The site to be covered on this bacterial PA2169 family four-helix-bundle protein poses a mixed chemical problem. Aromatic rings and methionines lie along its helices, interspersed with amides and bordered by charged groups and loops. A binder has to bury the greasy surface while compensating the polar groups it takes away from water.

The target sequence is: MPQHITNDHDLREAISGLSSVQQRVLGGQFVANVSHLSQDPRISRAIDAAANSDISQAELEETYKTVKAFATQTYTACGSDADWAAQAEHFLAAAAAASLSSDDQSGARGAWKAAMQARMAKNCEMILNDDGGLANESEKQYQMAERYLEGLAQ

The starting minibinder, 66 residues long, is: SSEKEELKSLFKKYRVPAIKTEKILEKAADFALKILKAGGLGGMSVSDFFEIMKEHLEEMAAEALQ

The two are predicted to dock like this:
Amino acid sequence: MPQHITNDHDLREAISGLSSVQQRVLGGQFVANVSHLSQDPRISRAIDAAANSDISQAELEETYKTVKAFATQTYTACGSDADWAAQAEHFLAAAAAASLSSDDQSGARGAWKAAMQARMAKNCEMILNDDGGLANESEKQYQMAERYLEGLAQ
Amino acid sequence: SSEKEELKSLFKKYRVPAIKTEKILEKAADFALKILKAGGLGGMSVSDFFEIMKEHLEEMAAEALQ
């Protein structure tokens, strides 16, 4: 039966059951959903690399290093009067780097980190747009994970 | 708010090099709280939110030292 994902416990359980390649692919989908927050080609390259389950280790590592450097370049000081567009781009870049981290500082958590960073990017966008609504990025991520799992089960 | 004071307490315990003064700590906590309030938790626990904020500051401090 398809797994229903309606909360972060369900999402963590779903992610924990995936191979490292599957976690990268799903993590890349979380990044893609907020990719409009940057026009930099290093983001689109990272998303393409995540989606390529056959990517070589060398190309994956090179793409990771490039987008990780971009995340560093886009860092802005916390607690200042923030440029919220720059903050959104930074968290997007951090999400992209997390999705490609196969050796990870924490192993099976790359897609989880990408999910959380993408939510932070969306929060920055809402501040930028003076949007008083509630963020629903987690609900979108649950749906993305459900669709991904359904695709695997076919 | 209690969330802001909890965030400040955790940032202090961690002693990230990028947080060098009480003024910077206050601004980091305000920034984190503004993000949290703008989007709500969105299914994310306070603990998960703190982990992302901590990793954000640790990552920047590590990059600055290189």

All structures and binding outcomes here are computed predictions, and none comes from an assay.

Mutations are always in the binder, and any residue numbered above 66 belongs to the target. At the start, binder helix 2 lays F31 and I35 against target W84, while helix 3 brings F49 and I52 to target M120 and forms salt bridges nearby. Each design is made from the best so far, which we call the baseline, and compared with it.

G39→Y/I52→Y appears severely detrimental to predicted binding, and the design has no reliable pose. G39 only grazes target N123, M126 and A135, while I52 nestles against M116, Q117 and M120. A bulky ring may be too much for either space, but the two mutations cannot be judged separately.

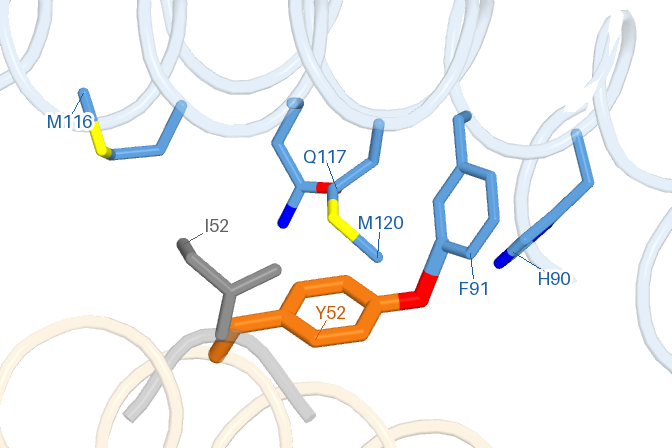
I52→Y beside target M116, Q117 and M120, with the old side chain gray, the new one orange and target residues blue. These views use one predicted model apiece and draw its polar contacts as dashes; only those that persist from model to model count as bonds in the text.

H56→R/M60→Q probably improves binding, as modelled, and becomes the baseline. On helix 3, H56 hydrogen-bonds to target H90 and lies against Y75 and F91. Arginine keeps those last two contacts, hydrogen-bonds to Q87 and makes a backbone hydrogen bond with Y75. Q60 stays against Y75, and binder E55 gains a hydrogen bond to Q117. A long side chain with a flat, polar tip plausibly suits this mixture of rings and amides, though Q60 may share the credit.

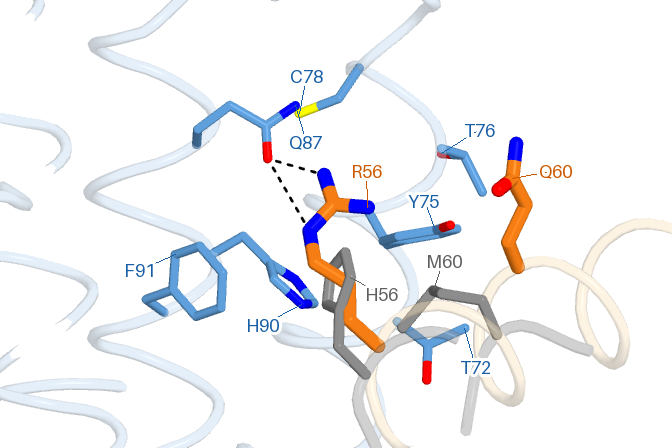
H56→R/M60→Q with target Y75, Q87, H90 and F91.

For A38→E, the predicted call is weaker binding than the baseline. This helix 2 position still touches target I127, but binder G42 loses its backbone hydrogen bonds to R119 and S138, with G43 taking over at R119. The bond from E55 to Q117 also goes. A carboxylate is probably a poor neighbour for the nonpolar I127.

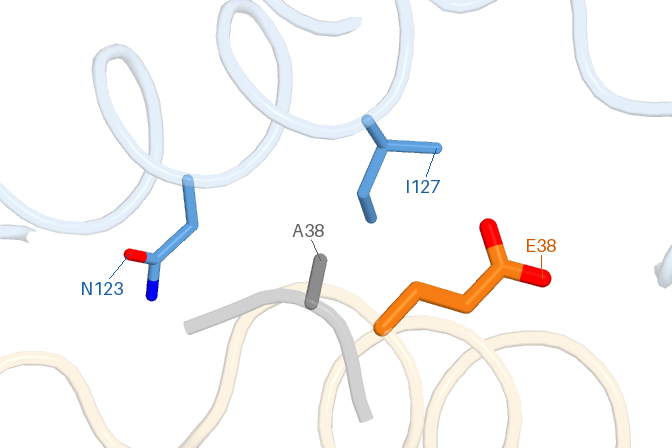
A38→E beside target N123 and I127.

If K34→E/A38→P is tested, it is expected to come out about level with the baseline, which stays as it is. E34 keeps target W84 but lets go of I127, while P38 spreads from I127 onto N123 and M126. Binder I35 also reaches F91 and C124. The added packing may offset the usual cost of proline in a helix.

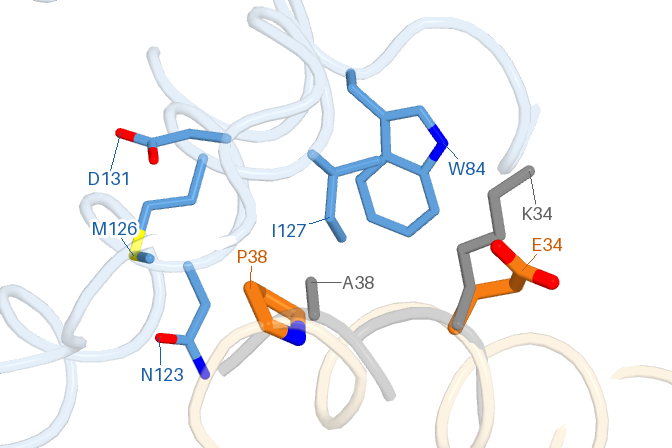
K34→E/A38→P with target W84, N123, M126 and I127.

E59→R makes predicted binding weaker. On helix 3, the glutamate forms a salt bridge with target K68, whereas arginine rests on Y75, and the bond from binder E55 to Q117 disappears. The simplest reading is that touching a ring does not repay the lost charge pair.

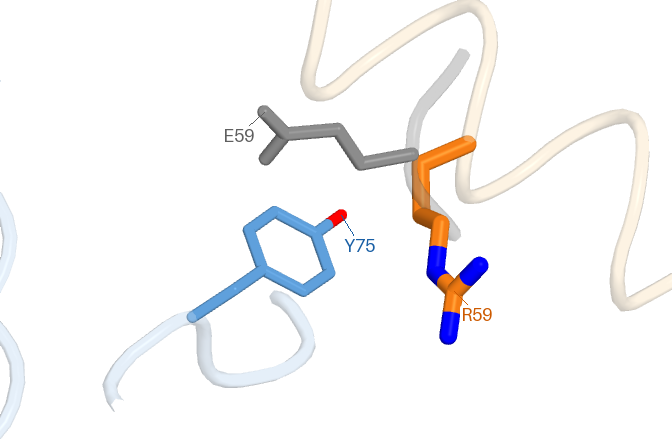
E59→R near target Y75, with the old binder laid onto the new pose.

I35→W appears highly detrimental in the prediction, leaving no dependable placement for the binder. The isoleucine sits on helix 2 among target W84, M120 and N123, and an indole is probably too large to fit there without disturbing its neighbours.

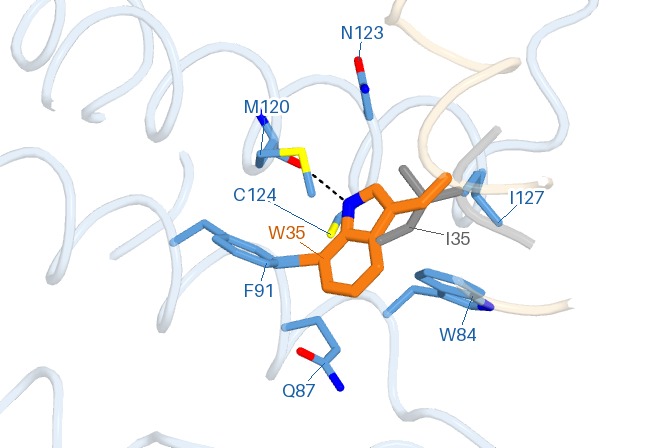
I35→W among target W84, F91, M120 and N123.

D48→N/E55→D/E59→K probably impairs binding badly, with no convincing complex computed. In the baseline these helix 3 acids pair with target R12, K113 and K68, respectively. The mutations neutralize the first, shorten the second and reverse the third, so lost charge complementarity is a likely cause.

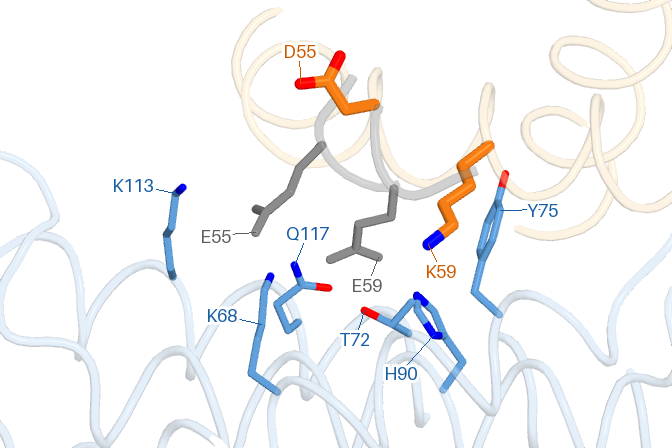
E55→D and E59→K near target K113 and K68, with the variant laid onto the earlier design's pose.

For I52→P, the predicted call is weakened binding relative to the baseline. Proline still meets target Q117 and M120 but no longer reaches M116 as isoleucine does, and binder F31 loses its contact with F91. The shorter side chain probably covers the methionines less well, and with no backbone NH to donate, proline may also strain helix 3.

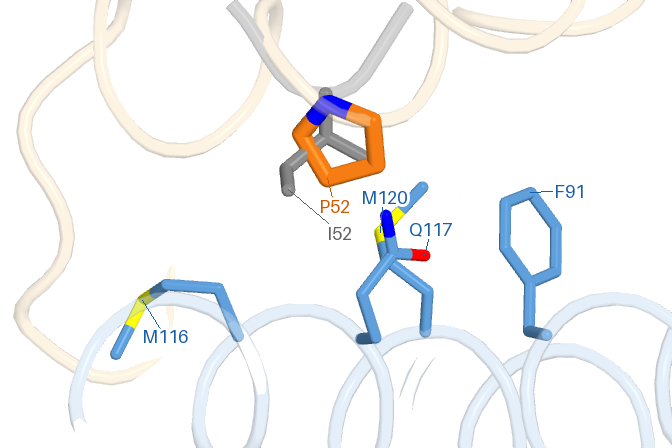
I52→P with target F91, M116, Q117 and M120.

If G42→N is tested, it is expected to come out ahead of the baseline, and the mutation is carried forward. At the end of helix 2, glycine offers only backbone hydrogen bonds, to target R119 and S138. Asparagine keeps the R119 bond, lies against R119, A135 and E137, and hydrogen-bonds to N123 and the backbone of E137 and S138. Its small amide can both donate and accept, which seems well matched to this polar corner.

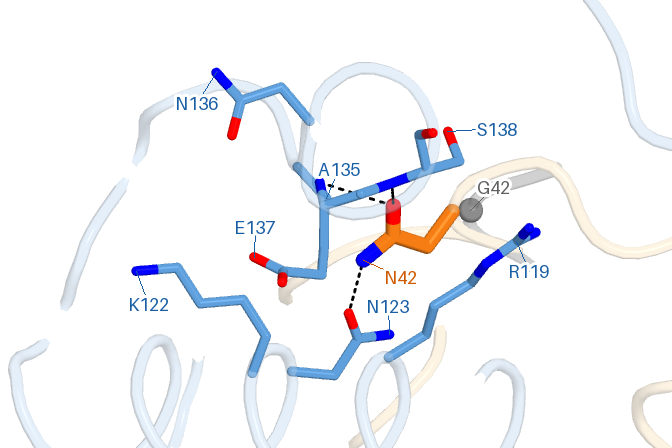
G42→N with target R119, N123, E137 and S138.

A38→E/G39→N/R56→E makes computed binding much weaker. E38 still touches target I127 but brings its charge close to the acidic D130. N39 presses on N123, which loses its hydrogen bond to the backbone of binder G40. E56 stays among the target's rings and bonds to H90, giving up the arginine's bonds to Q87 and the T76 backbone. Repulsion, crowding and lost hydrogen bonds could all contribute.

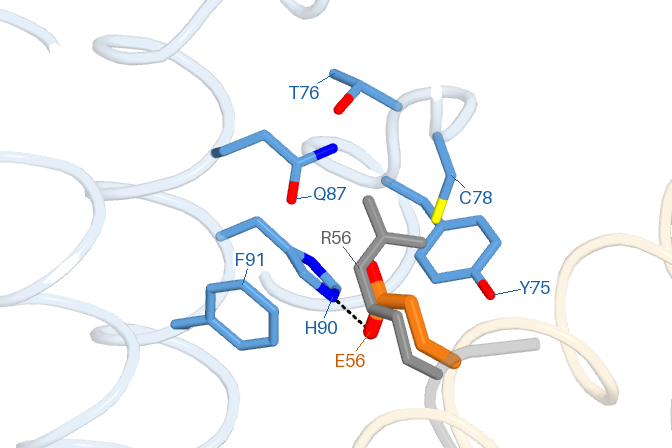
R56→E with target Y75, T76, Q87 and H90.

D30→L/I35→P/R56→Y appears very detrimental to predicted binding, and the pose shifts. Position 30 moves from target S80 to W84, while P35 keeps only N123, abandoning W84 and M120. Y56 retains the ring contacts and the Q87 bond but loses the T76 backbone. Proline inside helix 2 is a natural suspect, though it is not tested alone.

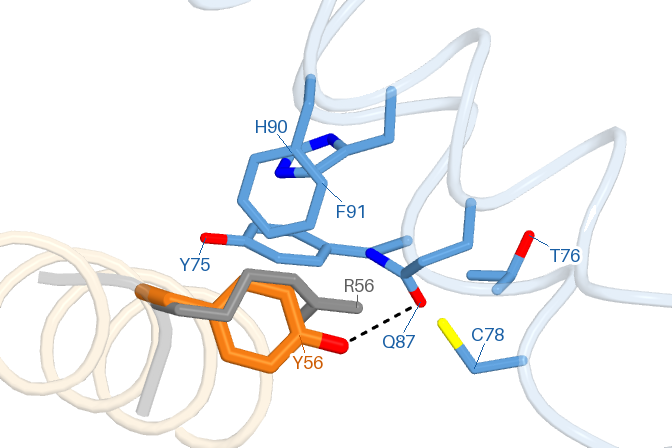
R56→Y with target Y75, Q87, H90 and F91.

F31→D/A38→Y/G39→A probably improves modelled binding and becomes the baseline. Y38 extends over target N123 and M126 as well as I127, and A39 only brushes N123. D31 keeps W84 but gives up the phenylalanine's contacts with C78, Q87 and F91. Along helix 2, I35 gains target C124, L41 gains M126 and N42 gains K122. Better coverage toward the end of the helix may outweigh the lost ring, but no single mutation can claim the gain.

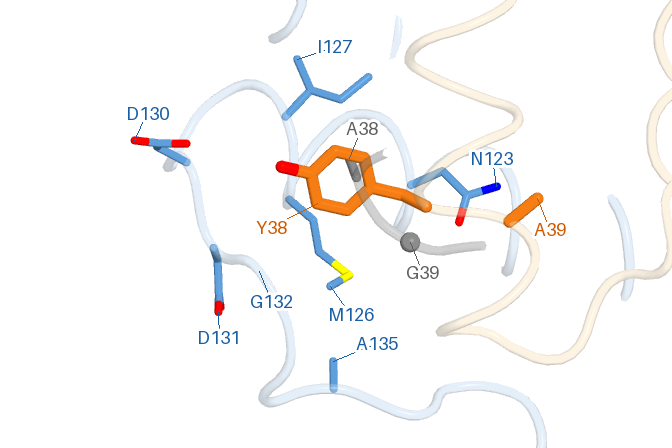
A38→Y and G39→A beside target N123, M126 and I127.

For L41→P/Q60→E/E63→Q, the predicted call is roughly unchanged binding, and the design is not kept. P41 withdraws from target M126 and G132, and Q63 loosens its contact with T72, while E60 adds a hydrogen bond to Y75. These changes may each be minor, or they may cancel.

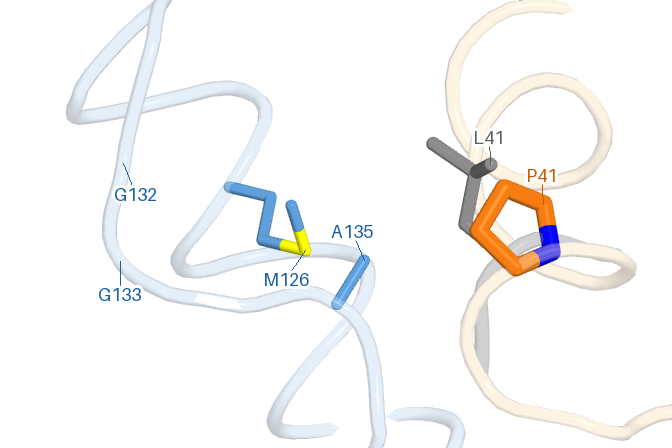
L41→P near target M126, G132 and A135.

If I35→W/E55→Q/R56→F is tested, it is predicted to fall far behind the baseline. W35 reaches target F91 and I127, but binder D31 and K34 both come away from W84. Q55 loses the salt bridge to K113, and F56 keeps the ring contacts without the Q87 hydrogen bond. This fits the idea that tryptophan crowds position 35, although the polar losses may matter too.

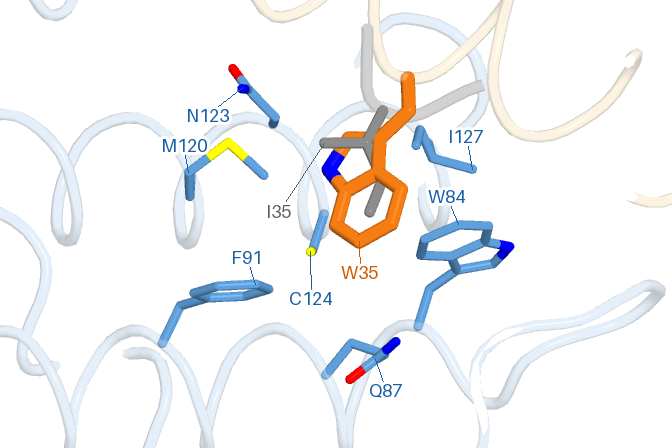
I35→W among target W84, F91, M120, C124 and I127.

L41→K/F49→L makes predicted binding far weaker. K41 leaves target M126 and hydrogen-bonds to the G132 backbone, while the smaller L49 still touches M120. Binder K37 and Y38 gain polar contacts with D130, but E55 loses its salt bridge to K113. Poorer cover for the target's methionines may contribute to this large loss.

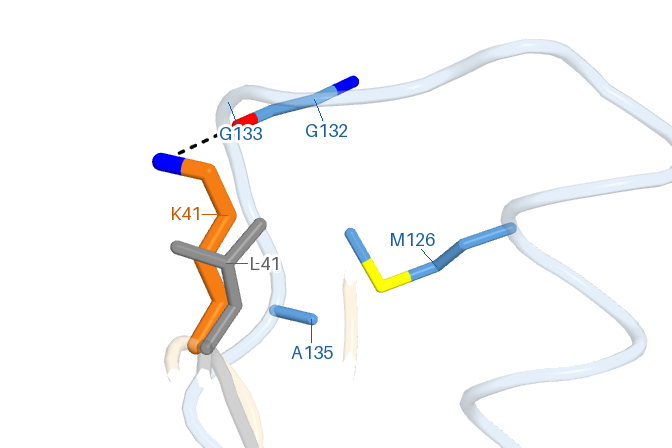
L41→K near target M126 and G132.

Y38→R/L65→K appears beneficial to predicted binding, and both mutations are kept. R38 lies on target N123, M126 and I127 just as tyrosine does, and position 65, on helix 3, has no lasting target contact before or after. The contacts do not explain the gain, though added positive charge may suit the acidic target loop around D130.

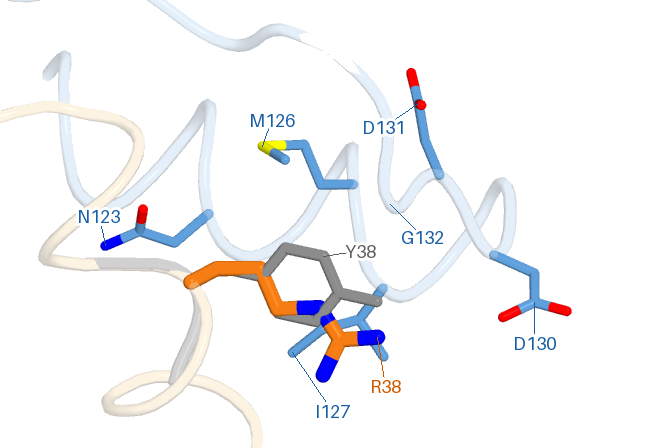
Y38→R with target N123, M126, I127 and D130.

K34→Y probably impairs binding sharply, as modelled. Lysine lies across target W84 and I127, whereas tyrosine keeps W84 and turns toward G79 and S80. Binder F11 and I19 lose target C78, and I24 loses G79. The ring may disturb how this target loop sits against the binder, a cost that a new salt bridge from R38 to D130 does not recover.

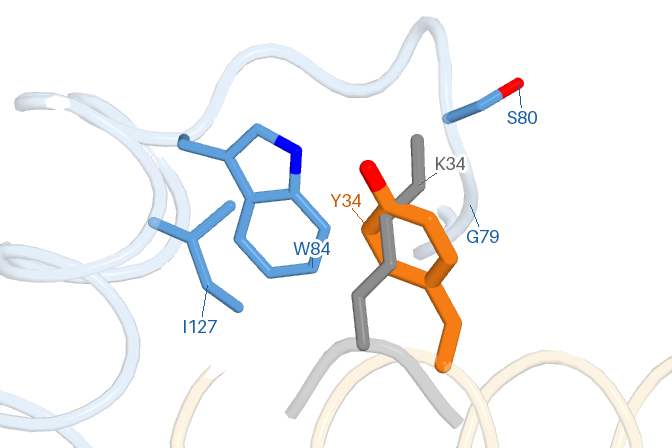
K34→Y with target G79, S80, W84 and I127.

The best design overall carries F31→D/A38→R/G39→A/G42→N/H56→R/M60→Q/L65→K. It has a confidently modelled interface and is predicted to bind far better than the start.

Its sequence is: SSEKEELKSLFKKYRVPAIKTEKILEKAADDALKILKRAGLNGMSVSDFFEIMKERLEEQAAEAKQ

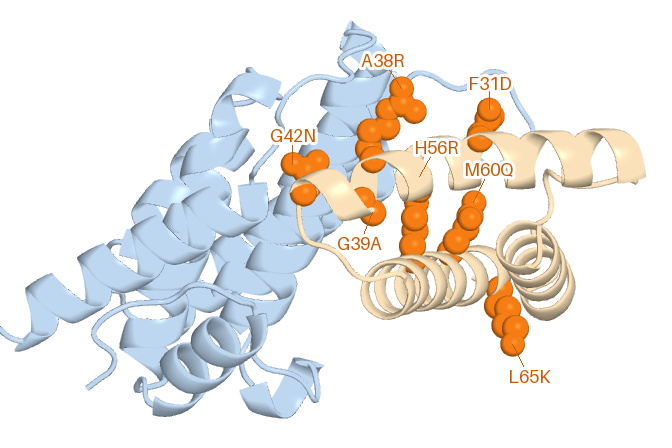
The whole final complex, with the target pale blue, the binder pale orange and side chains that differ from the start as orange spheres.

The predictions favor a hydrophobic centre of the right size, with binder I35 between target W84 and M120, F49 and I52 against M120, and L41 on M126. Around it they favor polar side chains that pack as well as hydrogen-bond. The clearest case is N42, facing target N123 and the E137 and S138 backbone, followed by R56 and Q60 together around Y75. Position 38 seems to suit a long, non-acidic side chain lying across M126 and I127, and helix 3 does best with E55 and E59 facing target K113 and K68. The predictions argue against tryptophan at 35, tyrosine at 34, glutamate at 38, a positive charge at 59 and proline at 52.